The target was a DUF1439 domain-containing protein from Pseudomonadota.

Target sequence: MHRRSLLNHLTAACALASLPGLAQAQAQPRWTVPLEQLQERVAQRFPLRYPVQGMLDLTVHTPQLAALPAANRLSAAMAVDAAGQALRRAHSGQLVVEFALRYEPSDRTVRAHQLRLARLQFPTLQPAVVELLNVYGPALAQQSLMEVVLHQVKPQELALLDGLGLQPGPLVVTERGVTVEMVPAAPVRSPG

Starting nanobody, numbered sequentially along the chain: QVQLQESGGGLVQPGGSLRLSCAASGFTFSRMEMWWVRQAPEKGLEWVSIIDPSGSETTYKDSVKGRFTVSRDNAKNTLYLQMNSLKPEDAAQYYCATDNEDYIFGLYRGQGTQVTVSS

A model of the two together, with the target as the first chain:
């Protein structure tokens, strides 16, 4: 019986030495925000109105969100109305943007990154009015081409997760919505 | 106003079972992910389990997997945690928590119910 006990100890030692990756892997909580819930939360912030030099008003309506899981991106399609003193009537257009999502732990922001303008069309606008919109458009693009802060996460929003020692990790777009894997946070010693 | 009321805690011997309940009101329960979290003395908060809005997808911390079962009754706005084969390390204040609709990542928790495991 001593011989079997020795063999079991050697086998266990080899198995432990052979499993370093499994010892590092831990189940982490995952949180899925369904696309419909994102759609409803975003809808509460629209319509948005952007005056252009006091002559033209752009109204951006509630985006229709779509998931692009193969690319790990979201698409936001928005109706846009152009009206104002420079126009004889209101004109309808479409704005479509695509972006990935990222949580930045250093300033606790959720960001659209790698943002791409997929479409901006006003089928009934005269060329002179399109030129006016082009003056406004480049200024916005220069401010936000690489990353746009979508949400500043406030301390009270994270209070329970901070207590759990967790923070948002990678944001993954799925057919059902956005999945967030919660990861261990850095040690809380800064307030110190 | 979000309201979460936990109940069903108590004293149990090692190897015993308890069933916790969480009564929810003030929000659309059936649309929200629900969490169980716990806090033992001299320990930080620890997540225990998560259940999706439909009740079809569940996640467990490795230390409780196979022993604990989370479930929900959306008609009664109630979350449950069936705890079997309880161990002394399971003794803690247990809280239910939900996504706070005003926040993207925020969780709101109740007052908790105490679970004590002693021989």
């Amino acid at each position: 019986m001593h011989r079997r006990s020795l063999l079991n100890h050697l086998t266990a030692a080899c198995a432990l030495a052979s499993l370093p990756g499994l010892a590092q892997a831990q189940a982490q909580p995952r949180w899925t925000v369904p696309l419909e819930q994102l759609q409803e939360r975003v809808a509460q912030r629209f319509p948005l109105r952007y005056p252009v030099q006091g002559m033209l008003d752009l109204t951006v309506h509630t985006p229709q969100l779509a998931a692009l899981p193969a690319a790990n991106r979201l698409s936001a399609a928005m109706a846009v109305d152009a009206a104002g003193q420079a126009l004889r009537r209101a004109h309808s257009g479409q704005l479509v943007v695509e972006f990935a999502l990222r949580y930045e732990p250093s300033d606790r922001t959720v960001r659209a990154h790698q943002l791409r303008l997929a479409r901006l069309q006003f089928p009934t606008l005269q060329p002179a009015v399109v030129e006016l919109l082009n003056v406004y458009g480049p200024a916005l693009a220069q401010q936000s081409l690489m990353e746009v802060v979508l949400h500043q996460v406030k301390p009270q929003e994270l209070a329970l997760l901070d207590g759990l020692g967790l923070q948002p990790g990678p944001l993954v777009v799925t057919e059902r919505g956005v999945t967030v894997e919660m990861v261990p946070a850095a040690p809380v010693r800064s307030p110190g | 106003q979000v309201q979460l009321q936990e109940s069903g805690g108590g004293l149990v011997q090692p190897g015993g079972s308890l069933r916790l309940s969480c009564a929810a009101s003030g929000f659309t329960f059936s649309r929200m992910e629900m969490w169980w979290v716990r806090q033992a003395p001299e320990k930080g908060l620890e997540w225990v389990s998560i259940i999706d809005p439909s009740g079809s997808e569940t996640t467990y911390k490795d230390s409780v997997k196979g022993r604990f079962t989370v479930s929900r009754d959306n008609a009664k706005n109630t979350l449950y945690l069936q705890m079997n084969s309880l161990k002394p390390e399971d003794a803690a204040q247990y809280y239910c928590a939900t996504d706070n609709e005003d926040y993207i990542f925020g969780l709101y928790r109740g007052q908790g119910t105490q679970v004590t495991v002693s021989s």

All structures and binding outcomes here were predicted by computer, and none was measured.

Under A97V, predicted affinity for the target held about steady. At the base of the binder's CDR3, A97 had only grazed target L160, and the larger valine rested against it. Elsewhere, the salt bridges from binder R31 to target E40 and from binder E57 to target R176 disappeared, perhaps offsetting the added nonpolar contact. The starting design remained the reference, the best design so far and the parent of the next variant.

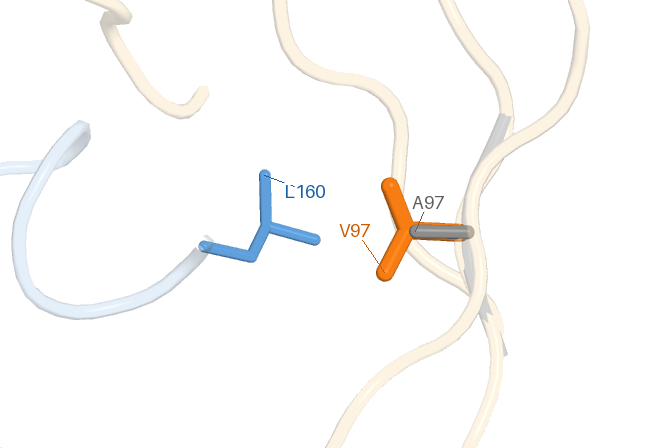
A97V beside target L160, with the old side chain in gray, the new one in orange and the target in blue. Only one of the repeated predictions is pictured each time, with dashes for its possible hydrogen bonds; the discussion ignores those that don't recur across predictions.

Relative to the reference, R31S with W35Y weakened the predicted association with the target. In CDR1, R31 had made a backbone hydrogen bond to target Q37 and a salt bridge with E40, while W35 lay against target P29 and W31. The variant could not be placed reliably, so its contacts were unknown. Losing the charge or shrinking the ring could each have mattered, and neither mutation was kept.

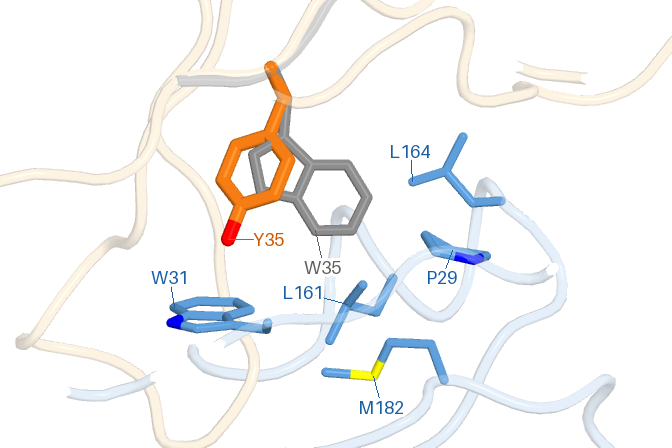
W35Y overlaid on the reference pose, near target P29, W31, L161, L164 and M182.

The outcome of W35Y alone was a predicted loss of binding to the target. Again no dependable binding geometry emerged, showing that this mutation was harmful even with binder R31 intact. Tyrosine is smaller and more polar than tryptophan, and probably covered the rings of target P29 and W31 less well. W35 stayed.

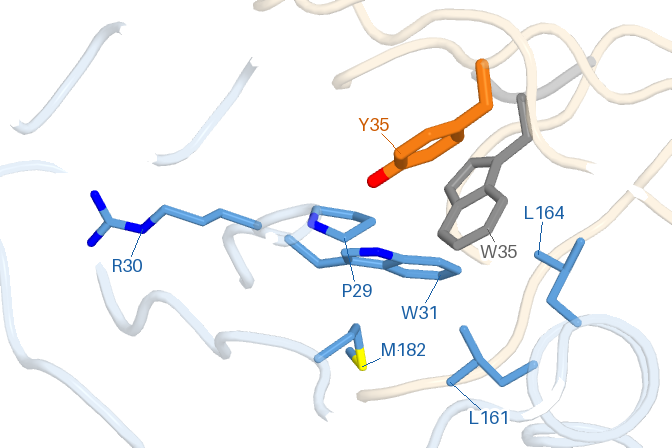
W35Y among target P29, R30, W31, L161, L164 and M182.

Under W35Y, E101N and L107P together, modelled affinity went down. In CDR3, E101 had only brushed target R41, whereas L107 had nestled among target W31, L160 and L161. Proline would shorten that nonpolar reach and constrain the backbone, but the variant's placement was too uncertain to show it. Since W35Y was already unfavorable alone, the CDR3 mutations could not be judged separately. The reference was unchanged.

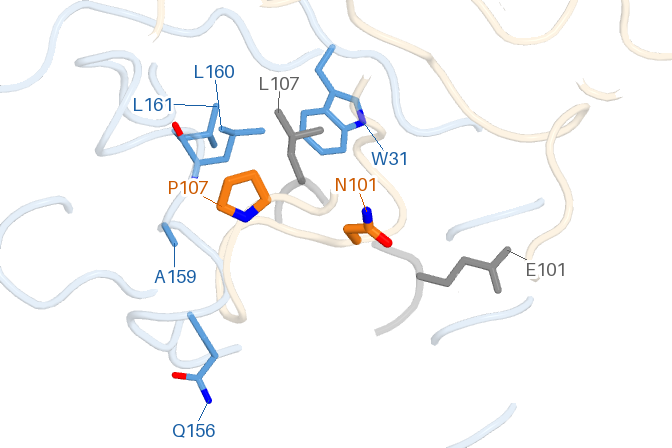
L107P and E101N overlaid on the reference pose, with target W31, Q156, L160 and L161.

Relative to the reference, E33D greatly strengthened the predicted association. Like the glutamate, this CDR1 aspartate lay against target W31 and hydrogen-bonded to the backbone of T32, but it also formed a salt bridge with target R176. The shorter side chain apparently held the same charge in a better place.

Binder L45, P53 and I104 gained contact with target L160, R176 and R41, respectively. The salt bridges from binder R31 and E57 were lost, suggesting that they were dispensable. E33D was carried forward in the new reference.

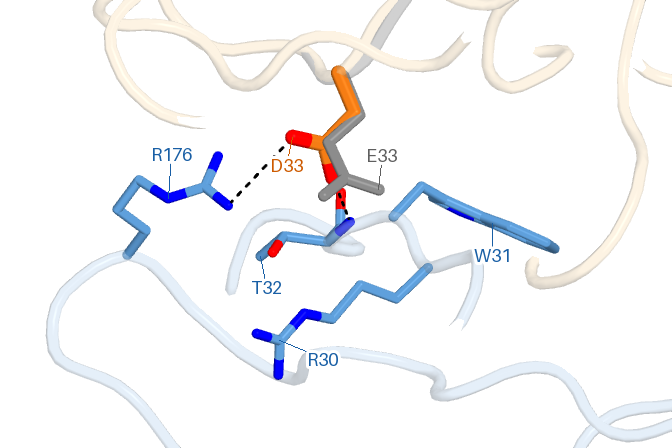
E33D with target R30, W31, T32 and R176, the old binder overlaid on the new pose.

The outcome of G106N was a loss of predicted binding. The CDR3 glycine had scarcely reached target E157; asparagine leaned against it, while binder Y103 lost contact with target Q156. Glycine permits tight backbone turns and takes little room, so a side chain here may have disturbed the neighboring loop. G106 was retained.

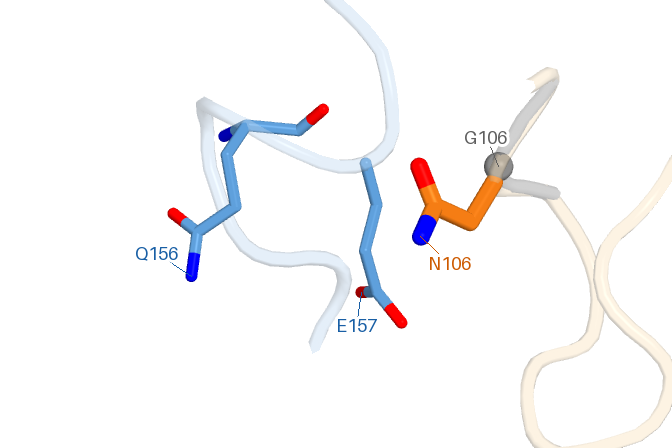
G106N beside target Q156 and E157.

Under T59Y, D99S and F105L, predicted affinity went up. In CDR3, F105 had contacted target V110, L171 and V180. Leucine gave up L171, kept V110 and V180, added target Y103, V153 and P168, and made a backbone hydrogen bond to E157. Its branched side chain may have fitted this hydrophobic pocket better than a flat ring.

Binder position 99 made only glancing contact before and after, and in CDR2, Y59 lost the contact that threonine had made with target A27. Binder N100 and E101 gained backbone hydrogen bonds to target Q37 and R41, respectively. No single mutation could be credited, and all three entered the reference.

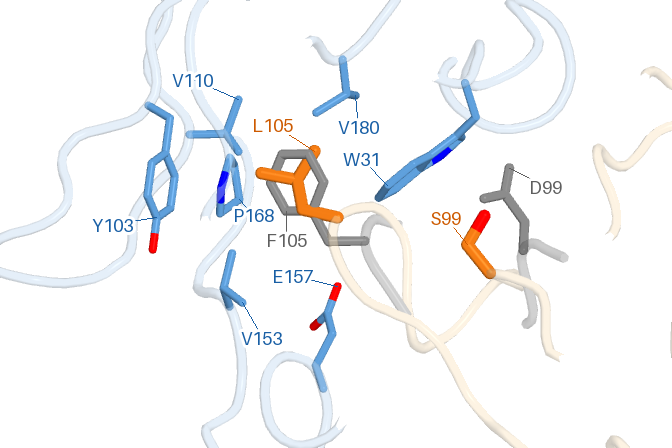
F105L and D99S with target W31, Y103, V110, V153, E157, P168 and V180.

Relative to the reference, R31Y, D33W and I104R greatly weakened the modelled association. Binder R31 had been peripheral, but D33 had hydrogen-bonded to the backbone of target T32. In CDR3, I104 had sat against target V33, R41 and H151, with a backbone hydrogen bond to E157. No reliable complex was obtained. Plausibly, tryptophan crowded a site suited to a small acid, or arginine brought positive charge too near target R41. The set was dropped.

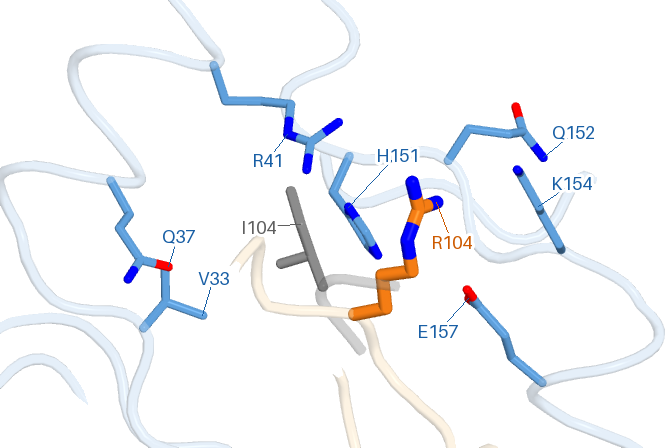
I104R among target V33, Q37, R41, H151 and E157.

The outcome of D52L, L105T and L107N was a large loss of predicted binding. D52 in CDR2 had no consistent partner on the target. In contrast, binder L105 had occupied the hydrophobic pocket, and L107 had lain against target L160 and L161. The new arrangement was uncertain, but replacing both leucines with polar residues probably sacrificed buried nonpolar surface. An effect of D52L could not be excluded, and none of the mutations was kept.

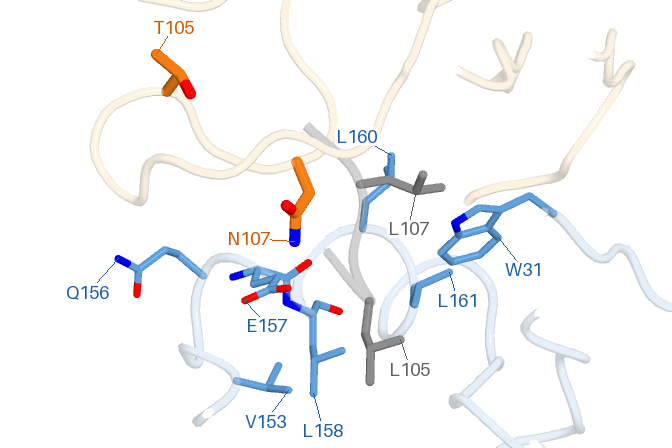
L105T and L107N overlaid on the reference pose, near target W31, V153, E157, L160 and L161.

Under N100H and Y103N, computed affinity went down. In CDR3, H100 preserved the backbone hydrogen bond to target Q37. Binder Y103 had spanned target Q156 and E157, whereas asparagine touched and hydrogen-bonded to E157 alone. The backbone hydrogen bonds from binder I104 and L105 to E157 also vanished, so the new polar contact may have come at the expense of those that seated the loop. The reference stood.

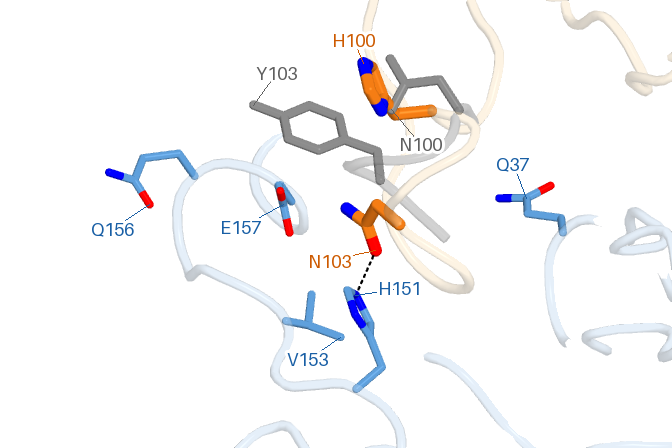
Y103N and N100H with target Q37, H151, V153, Q156 and E157.

Relative to the reference, D33T with Y103D weakened the predicted association. Threonine stayed against target W31 but lost the hydrogen bond to the T32 backbone. Binder D103 hydrogen-bonded to target H151, yet placed its negative charge close to target E157. Nearby contacts also changed: binder W35 exchanged target W31 for L164, and binder N100 and E101 lost their backbone hydrogen bonds as D102 gained one to target R41. Charge repulsion and the missing CDR1 bond were both plausible costs, and the pair was set aside.

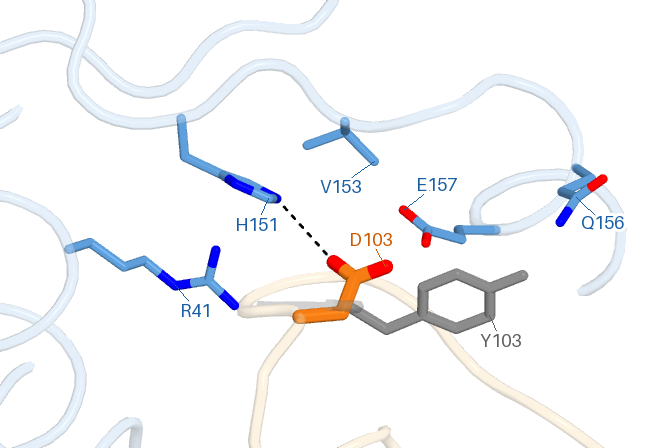
Y103D near target R41, H151, V153, Q156 and E157.

The outcome of I50N was a loss of modelled binding. This CDR2 isoleucine had rested on target P29, and asparagine instead hydrogen-bonded to the backbone of target R30. Binder W47 and D102 gained contacts with target A27 and R41, while binder L45 lost target L160. The new hydrogen bond probably did not repay the cost of stripping water from an amide and giving up nonpolar contact with the proline. I50 stayed.

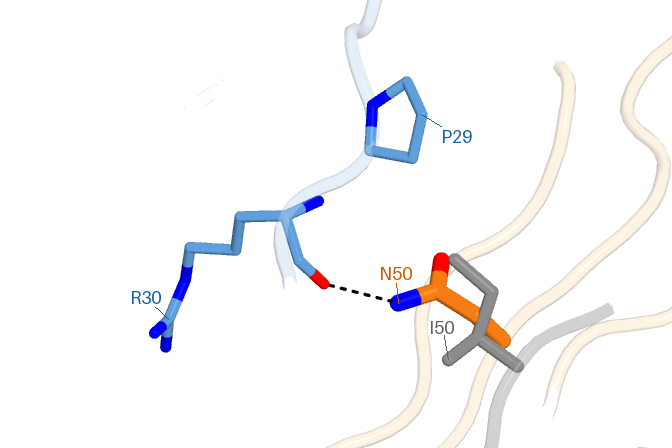
I50N beside target P29 and R30.

Under R31Y and L107R, predicted affinity fell. Binder position 31 remained at the fringe of the interface with either residue. At 107, arginine left target L160 and L161 for Q156. Binder framework residue R109 also lost L160, although binder W35 gained target L164. The contacts pointed toward a charged residue being a poor match for the helix's leucines, but the mutations were not separated. Neither was kept.

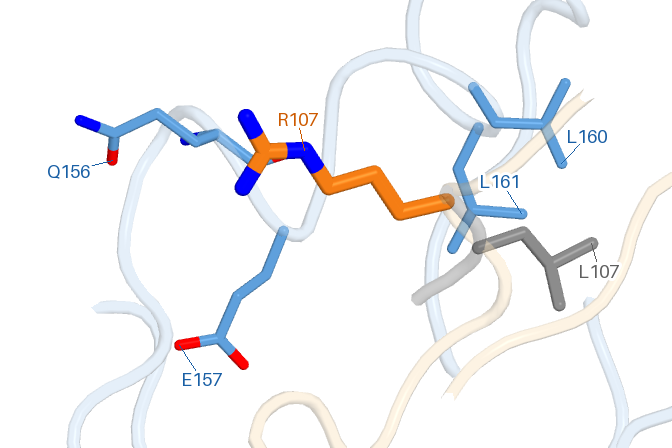
L107R with target Q156, E157, L160 and L161.

Relative to the reference, L105R greatly weakened the predicted association. Leucine had been surrounded by target Y103, V110, V153, P168 and V180, and with arginine the binder could not be positioned with confidence. This single mutation showed how sensitive the site was, most likely because a long, charged side chain is costly to bury in a nonpolar pocket. L105 was retained.

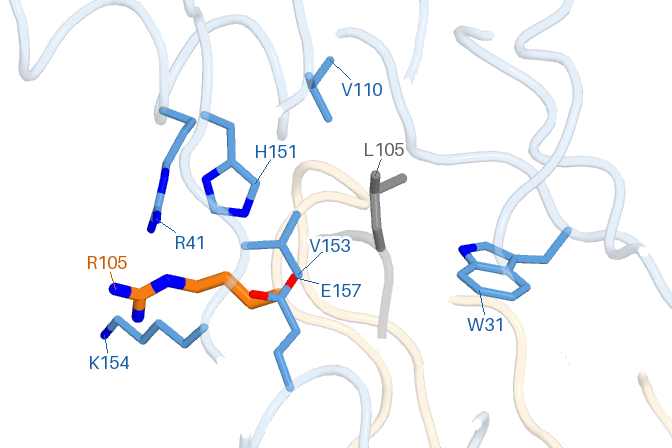
L105R overlaid on the reference pose, near target W31, R41, V110, H151, V153 and E157.

The outcome of P53F with Y59T was a gain in predicted binding. In CDR2, P53 had only skimmed target R176, whereas phenylalanine lay against it, possibly benefiting from the attraction between an aromatic face and a positive charge. Position 59 returned to its starting threonine and had no persistent target contact before or after. Binder L105 lost contact with target V153. The contacts made F53 the likelier contributor, though it was not tested alone, and both mutations entered the reference.

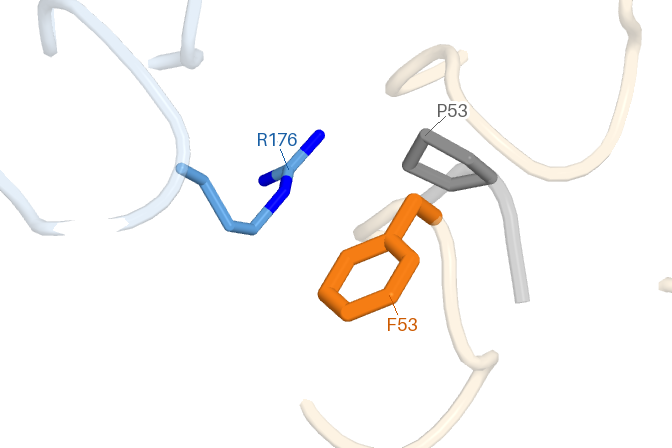
P53F beside target R176.

Under D33P and I104D, modelled affinity went down. Proline still touched target W31 but lost the hydrogen bond to T32 and the salt bridge with R176 that aspartate made in this reference. Binder I104 had contacted target V33, L38, R41 and H151, with a backbone hydrogen bond to E157; aspartate gave these up and sat near the like charge of E157. The binder shifted, and its F53 left target R176 while its M32 and N100 lost their contacts with target Q37. New contacts from binder R31 and W35 apparently did not compensate, and the variant was dropped.

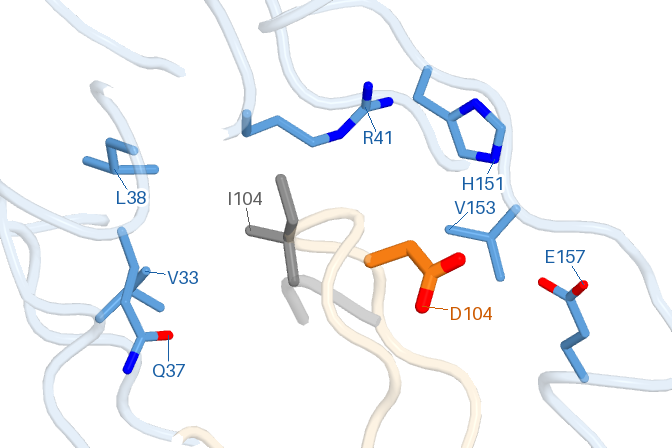
I104D among target V33, Q37, L38, R41, H151 and E157.

Relative to the reference, D33S, D102L and L107K weakened the predicted association. Serine kept contact with target W31 but lost the polar links to T32 and R176. In CDR3, D102 had been marginal, and leucine found no stable partner. Binder L107 had engaged target W31, L160 and L161 and shared a backbone hydrogen bond with E157, whereas lysine merely brushed Q156. The binder shifted again, its F53 moving from target R176 to P34 as its E57 paired with R176. The losses at 33 and 107 seemed the likeliest causes, and the reference stood.

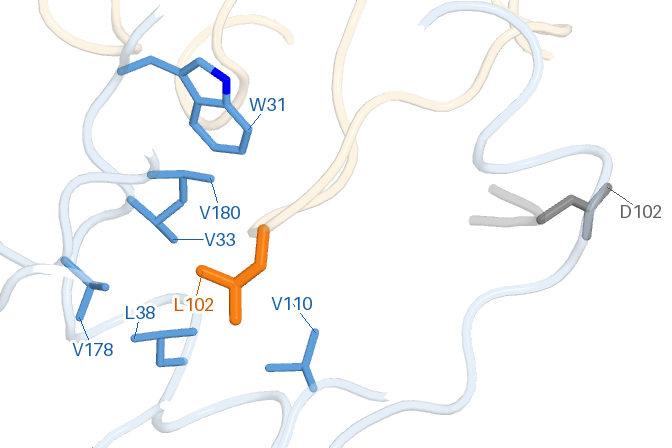
D102L with target W31, V33, L38, V110, V178 and V180, the old binder overlaid on the new pose.

The best design carried E33D, P53F, D99S and F105L. It was predicted to bind far better than the starting nanobody, with moderate confidence in its modelled interface.

Final sequence: QVQLQESGGGLVQPGGSLRLSCAASGFTFSRMDMWWVRQAPEKGLEWVSIIDFSGSETTYKDSVKGRFTVSRDNAKNTLYLQMNSLKPEDAAQYYCATSNEDYILGLYRGQGTQVTVSS

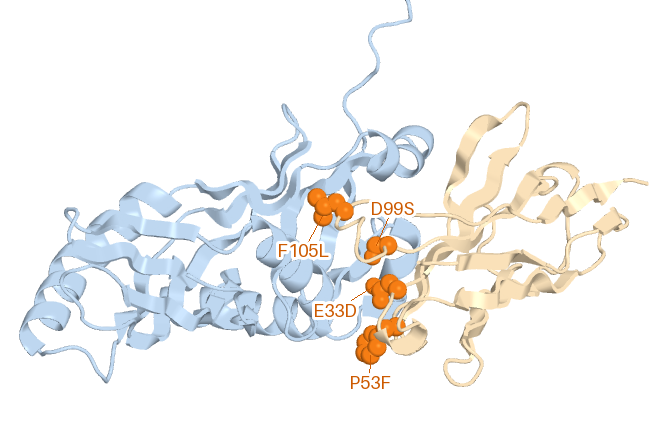
The whole final complex, with the target in pale blue, the binder in pale orange and the side chains that differ from the start as orange spheres.

For this target, the predictions favored a CDR3 with aliphatic side chains at 104, 105 and 107. Binder I104 lay against target V33, L38, R41 and H151, binder L105 filled the pocket of target Y103, V110, P168 and V180, and binder L107 covered target W31, L160 and L161. Each also made a backbone hydrogen bond to target E157. The preferred loop kept glycine at 106, along with tyrosine at 103 and serine at 99, though the latter two were tested only in combinations.

Outside CDR3, the predictions favored a short acid at binder position 33, linking the target's T32 backbone and R176, and probably an aromatic residue at 53 against the same arginine. Binder W35 and I50 supplied nonpolar cover for target P29, as did framework W47, while framework V37 and L45 met target L164.

The predictions disfavored arginine at binder position 105, tyrosine at 35, and asparagine at 50 or 106. Combinations that put polar or charged residues at 104, 105 or 107, replaced the acid at 33, or brought a new acid close to target E157 also fared worse. An added hydrogen bond was no advantage where it displaced well-fitted nonpolar contact.